Substitutions in a minibinder modelled against FeoA1

A tyrosine at the start of a β-strand marked one end of the binding site on FeoA1 from Rhodospirillales. The site continued along that strand and took in a neighboring helix bearing arginines and a leucine. The binder was a 94-residue miniprotein. All structures and effects on binding came from computational prediction, and none was measured.

Target sequence: MTHQELDGIVTLADLLPSQEAEIVRIETDDTVFKRRMQSLGVVLGTRVSLHRSAPLGDPRIYTLMGYSLGLRNAEARQIRVRVK

Starting binder sequence: GLSKKELRESFEELEEEVAEELGLEKPPLHIDLSDRESILKAIERVKKPGVVIRVYDGPYDEDSDSDYTFVNVNDDGREELIKRLRERAEEVEQ

Backbone model:
């Protein structure tokens, strides 16, 4: 809950340009979105970094496993990551 | 935040910037993760460099642009993306 940041766990949308993280889990009631993300490699242990932000800060591009995903900030906020 | 229209435009601009950066050709490849044939066709296209990918899970609806994920693949990630698409195709009912 309020102490989750003690382990370096934040949302993917919280990632800074200098940071790398690992996917922890997807917290969402949207099973279609969850399945889409899992099919694209957003699964426990996958390394991810912030590659680029649109000029207004939303959406952003994240790099994982040699390819990149463009995600809206509302989507990225549903993905928990552990900062390395 | 951004209105729906502003977000869509921002998404498309970012997609175009990445395409120019990586030298990607048009038009984007569309992949419906709920459609096995769509996935199998996509795998064949992804084997070749140079395409921007839009991924959704469900029937295409031109009013539902917000439901896709933009994907770009370089040479290093192509095999991994193909692997995941194959795994997904095996899960999809024929």
């Amino acid at each position: 809950m309020t102490h989750q940041e003690l382990d370096g766990i934040v949302t993917l949308a919280d990632l800074l340009p200098s940071q790398e993280a690992e996917i922890v889990r997807i917290e969402t009631d949207d099973t279609v979105f969850k399945r889409r993300m899992q099919s694209l490699g957003v699964v426990l242990g996958t390394r991810v970094s912030l590659h680029r932000s649109a000029p207004l800060g939303d959406p952003r591009i994240y790099t994982l496993m040699g390819y990149s995903l463009g995600l809206r900030n509302a989507e990225a906020r549903q993905i928990r990551v552990r900062v390395k | 935040g951004l209105s729906k229209k502003e977000l869509r435009e921002s998404f498309e601009e970012l997609e175009e910037e990445v395409a120019e950066e990586l030298g990607l050709e048009k038009p984007p490849l569309h992949i419906d993760l709920s459609d096995r044939e769509s996935i199998l066709k996509a795998i064949e296209r992804v084997k070749k460099p140079g395409v921007v990918i839009r991924v959704y899970d469900g029937p295409y609806d031109e009013d539902s642009d917000s439901d896709y994920t933009f994907v770009n693949v370089n040479d290093d990630g192509r095999e991994e993306l193909i692997k995941r698409l194959r795994e997904r195709a095996e899960e999809v009912e024929q």

The binder's third strand paired with target S68 and G70, and its first helix lay over target P59. Each design was compared with the reference, the best design up to that point, initially the starting binder.

The first design combined L2->F, in a loop touching target L56 and D58, with V71->L, in the third strand against target L40 and L69. The modelled interface deteriorated. L71 of the binder kept both partners, while F2 lost target D58. Either larger side chain may have fitted less well.

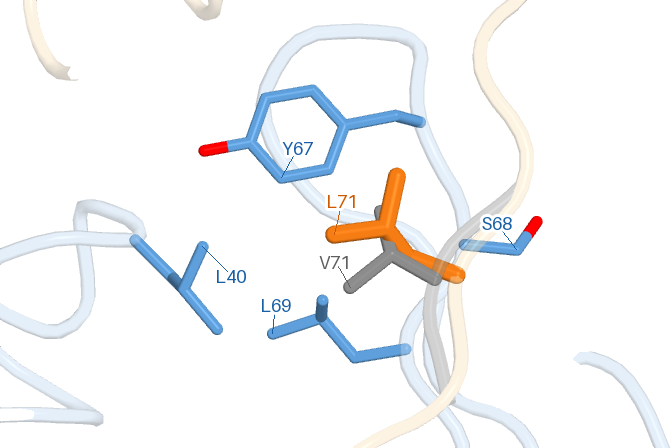
V71->L beside target L40, Y67, S68 and L69, with the old side chain gray, the new one orange and target residues blue. Throughout, dashed lines are the polar contacts of just the one model drawn; the discussion ignores those that don't recur across predictions.

L7->M altered a first-helix residue resting on target D58 and R72, and D57->S a loop residue that touched target V32 and formed a salt bridge with R35. Predicted binding was essentially unchanged. M7 retained the leucine's contacts, and S57 hydrogen-bonded to target R36, perhaps offsetting the lost bridge.

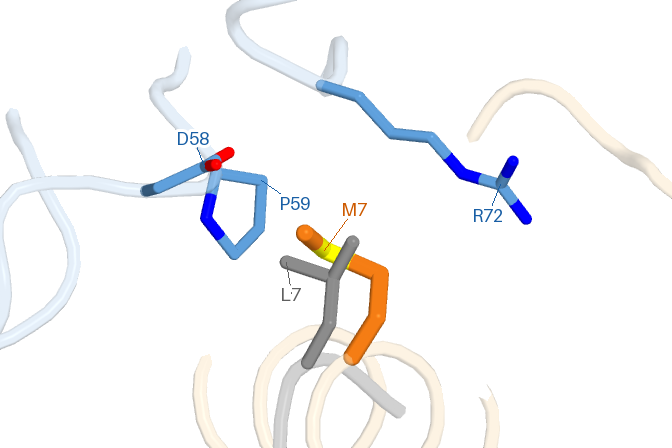
L7->M with target D58, P59 and R72.

Y68->F and D76->G changed peripheral residues: the loop tyrosine grazed target R36 and R72, and the third-helix aspartate grazed target M65 and G66. The pair was predicted to be harmless. F68 had no persistent partner and G76 only brushed target M65, suggesting that neither original side chain contributed much.

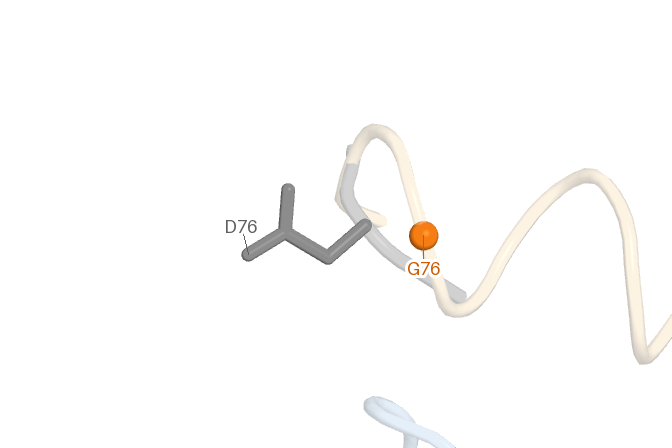
D76->G, with no target residue near enough to be drawn.

V55->D replaced a second-strand valine lying against target R36 and L40. It came with F70->Y in the third strand, where phenylalanine touched target I61 and paired with G70 through the backbone. The calculation strongly disfavored this design, and no reliable binding arrangement emerged. Burying a carboxylate beside a leucine would be costly, although this design alone could not separate the substitutions.

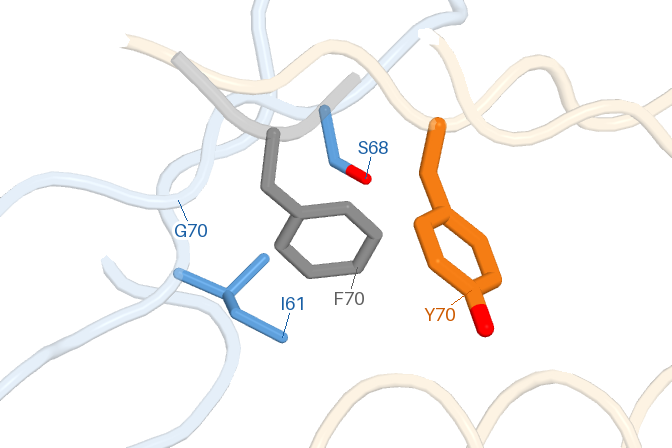
F70->Y, overlaid on the earlier design's pose, with target I61, S68 and G70.

The next design paired L7->I, against target D58 and R72, with D76->E, at the fringe of target M65 and G66. The modelled interface was about as good as before. I7 preserved both contacts and E76 made no lasting one, consistent with two tolerant positions.

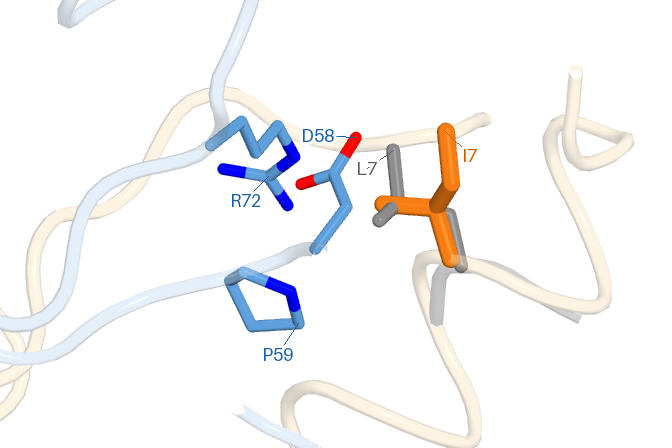
L7->I with target D58, P59 and R72.

L33->K changed a loop leucine resting on target R36. This single substitution was predicted to impair binding severely. K33 still touched R36, but it brought a positive charge close to target R35 and R36, making repulsion a likely cause. Binder R88 also lost its contact with R35.

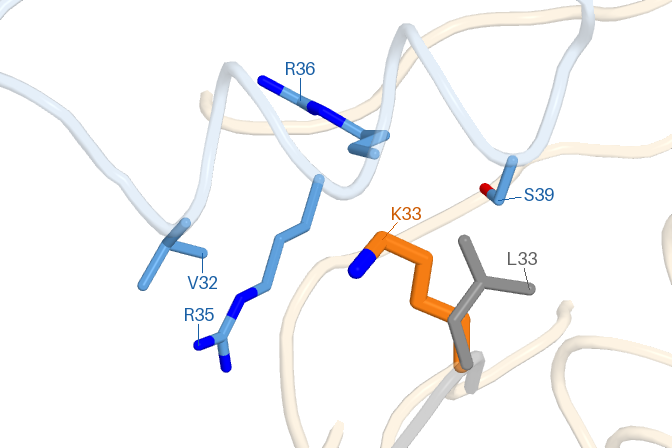
L33->K with target V32, R35, R36 and S39.

F70->Y was then made alone, at the strand position touching target I61 and G70. The calculation was indifferent to it. Y70 lost I61 but kept the backbone hydrogen bond to G70. This tolerance pointed to V55->D as the main liability in the earlier pair.

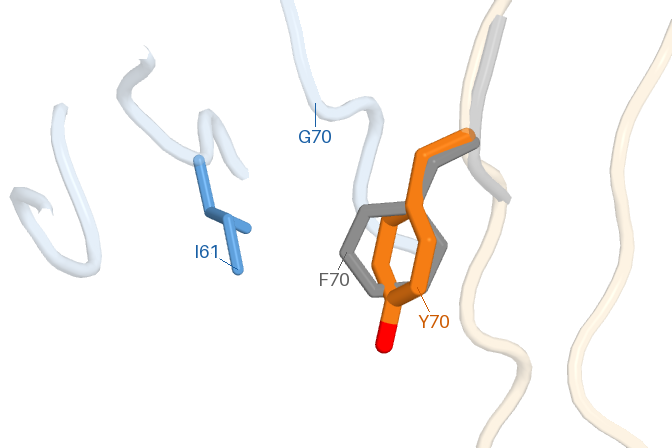
F70->Y with target I61 and G70.

S10->I removed a first-helix hydroxyl that hydrogen-bonded to the backbone of target D58. No appreciable effect on binding was predicted. I10 leaned on target P59 instead, apparently trading a polar contact for a nonpolar one of similar value.

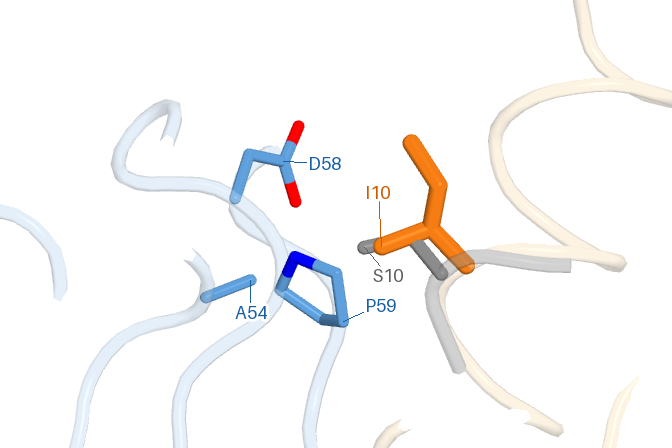
S10->I with target A54, D58 and P59.

S66->Y enlarged a loop residue that had no consistent target partner. The substitution was expected neither to help nor to hurt. Y66 gained a backbone hydrogen bond with target R72, possibly balanced by contacts lost around target G66 and Y67.

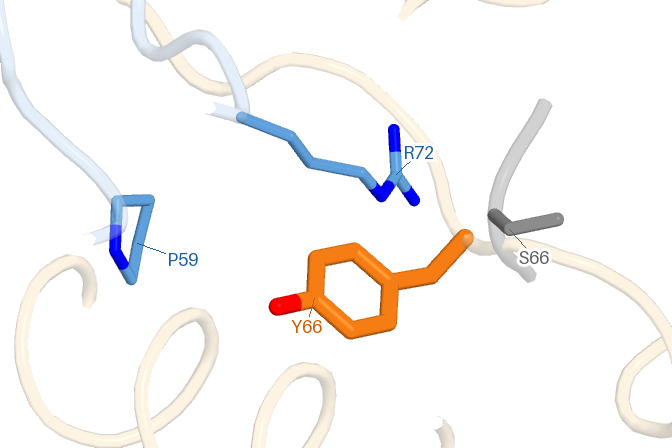
S66->Y with target P59 and R72.

N74->Q lengthened a loop residue hydrogen-bonded to the backbone of target G66, while G77->I added a side chain where the third helix skimmed target M65, G66 and Y67. The modelled interface deteriorated sharply. Q74 lost its bond, I77 pressed on M65 and G66, and binder V71 and V73 lost target L69 and Y67, respectively. The added bulk may have wedged the chains apart, but neither substitution was examined alone.

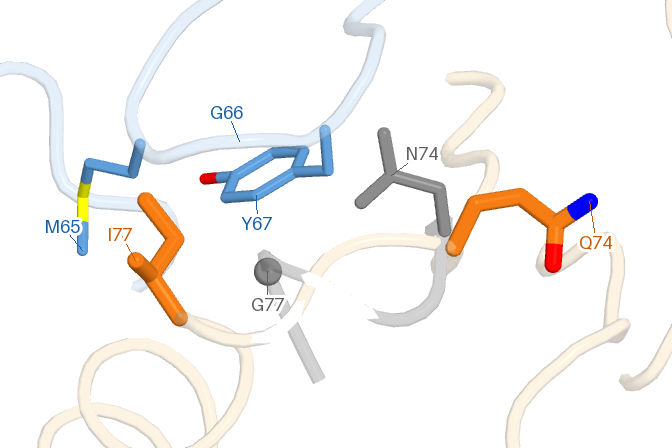
G77->I and N74->Q with target M65, G66 and Y67.

L7->V, against target D58 and R72, was combined with L14->M, where the first helix met target R52, A54, P59, R60 and I61. Together they were predicted to be harmless. V7 kept its partners, and M14 exchanged R52 and R60 for target S53. Flexible methionine probably adapted to the same largely nonpolar patch.

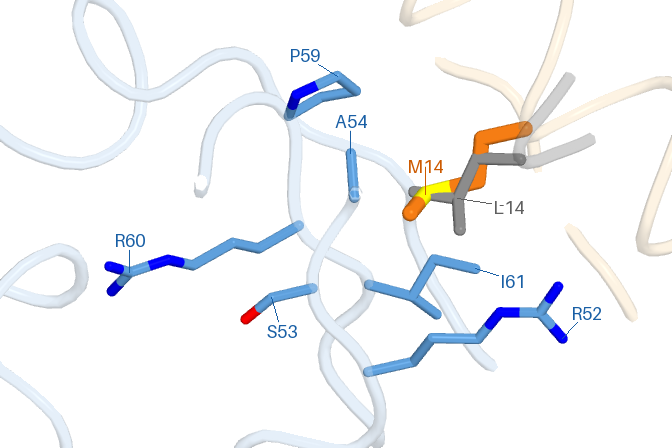
L14->M with target R52, S53, A54, P59, R60 and I61.

L7->F placed a ring at the position facing target D58 and R72, and R84->E reversed the charge of a third-helix residue lying on target G41 and M65. The pair was expected to hurt binding. F7 only grazed D58, and E84 no longer reached M65. Poorer packing at either position could have been responsible.

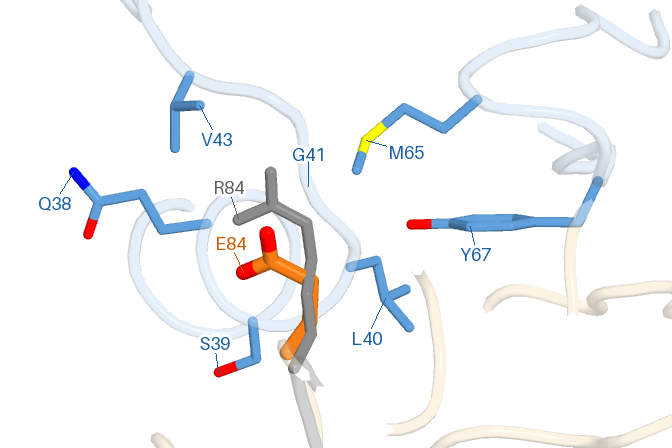
R84->E with target Q38, S39, L40, G41, M65 and Y67.

E80->S shortened a third-helix residue lying against target M65 and Y67. The calculation favored it, and this design became the reference. S80 touched both only lightly, while binder R84 gained a hydrogen bond to the backbone of target Q38. Removing a charge from this nonpolar surface may have lowered the cost of shedding water and let the helix settle.

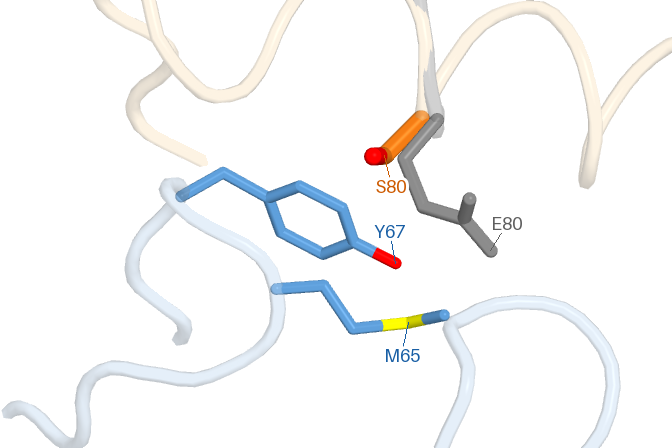
E80->S with target M65 and Y67.

On this background, F70->Y, beside target I61 and G70, was combined with V73->P, in the loop resting on target Y67. Binding was predicted to weaken. Y70 kept the phenylalanine's contacts, whereas P73 largely withdrew from Y67. Since F70->Y had been neutral earlier, the likelier cause was the proline, which restricts the backbone just beyond the paired strand.

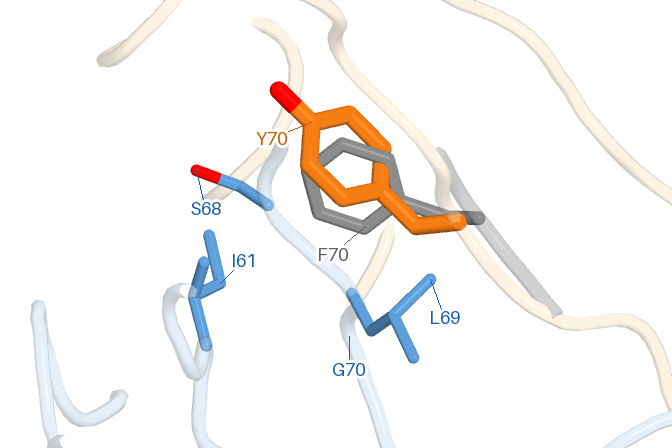
F70->Y with target I61, S68, L69 and G70.

L14->W introduced the largest side chain where leucine met target R52, A54, P59, R60 and I61. It was predicted to be harmful. W14 gained target S53 but lost P59 and R60. Unlike methionine, the rigid ring was probably too bulky to fit against the proline.

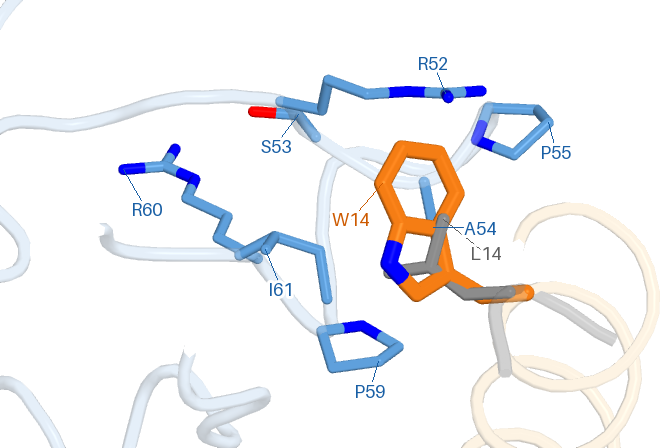
L14->W with target R52, S53, A54, P59, R60 and I61.

T69->I and F70->V changed adjacent third-strand residues. The threonine hydrogen-bonded to target R36 and touched M37, L40 and L69, while the phenylalanine covered target I61 and G70. The calculation disfavored the pair. I69 reached target L71 but lost L40 and the hydrogen bond, and V70 kept only its backbone pairing. Loss of the hydroxyl, the ring or both could explain the result.

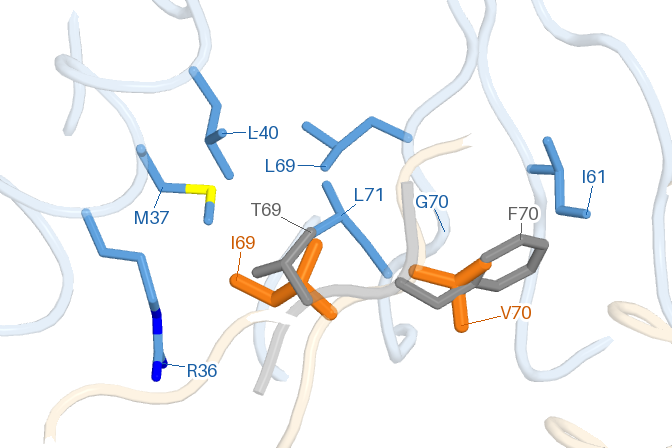
T69->I and F70->V with target R36, M37, L40, I61, L69, G70 and L71.

F11->A removed a first-helix ring lying across target P59, G70, L71 and R72, and L33->N made the loop residue on target R36 polar. The modelled interface improved, and both substitutions entered the reference. A11 touched only P59, and N33 hydrogen-bonded to target S39. A neutral amide may suit the arginine-rich helix where lysine did not. The contacts revealed no benefit from the alanine, and the individual contributions remained unresolved.

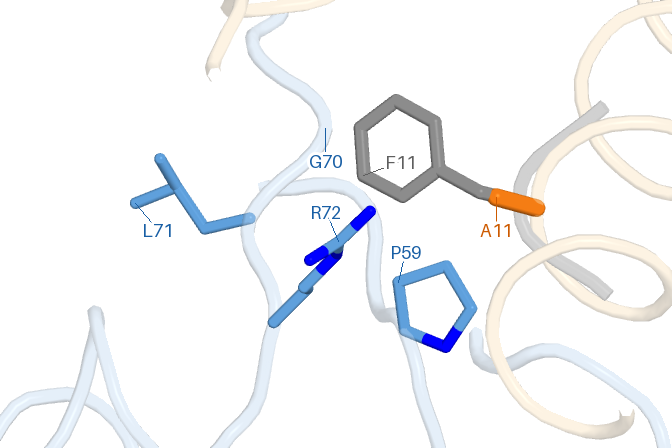
F11->A with target P59, G70, L71 and R72.

V55->A trimmed the valine against target R36 and L40, and L81->W enlarged a third-helix leucine on target Y67. The combination was expected to hurt binding greatly, and the model could not place the binder with confidence. A cavity beside L40, crowding at Y67 or a disturbed binder core were all plausible.

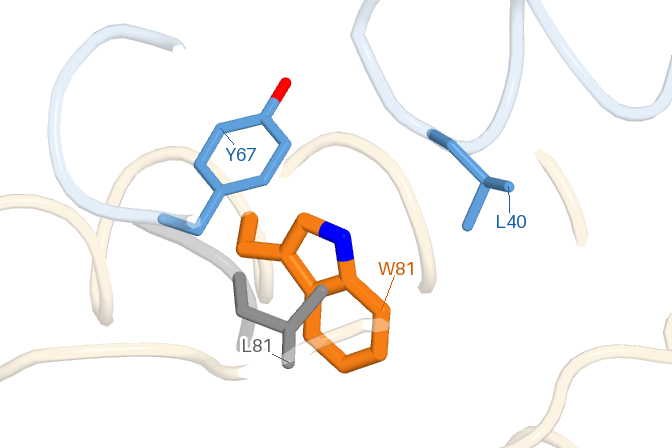
L81->W with target L40 and Y67.

The best design overall carried F11->A, L33->N and E80->S. Its interface was modelled with confidence, and it was predicted to bind far better than the starting binder.

Final binder sequence: GLSKKELRESAEELEEEVAEELGLEKPPLHIDNSDRESILKAIERVKKPGVVIRVYDGPYDEDSDSDYTFVNVNDDGRESLIKRLRERAEEVEQ

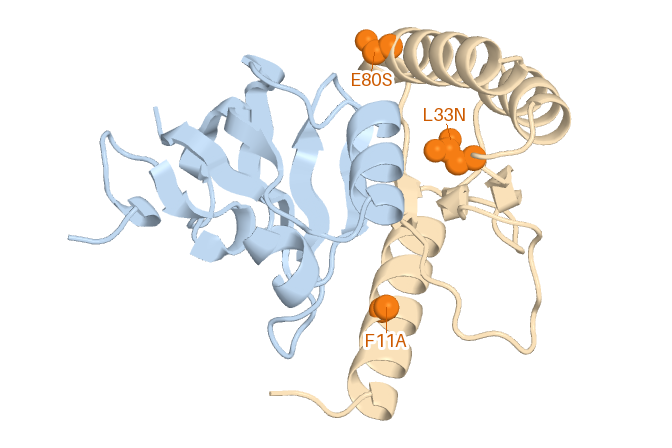
The final complex, with the target pale blue, the binder pale orange and side chains differing from the start shown as orange spheres.

Overall, the predictions favored a binder strand paired with target S68 and G70 through binder N72 and an aromatic residue at position 70. Around target L40 and L69, they favored compact side chains: binder V55, V71 and T69, whose hydroxyl also engaged target R36. Target Y67 was best covered by binder V73, L81 and a small, neutral S80, with G77 allowing a close approach and R84 reaching target M65 and the backbone of Q38 and S39. The patch around target P59 suited leucine or methionine at binder position 14 and accepted alanine at 11, while the target's arginine-bearing helix accommodated a neutral N33. Binder positions 10, 66, 68 and 76 appeared tolerant, as did position 7 for aliphatic residues.

The predictions argued most directly against lysine at binder position 33 and tryptophan at 14. On evidence from paired substitutions, they also discouraged replacing V55, placing proline at 73, reversing the charge at 84 and adding bulk at 71, 74, 77 or 81.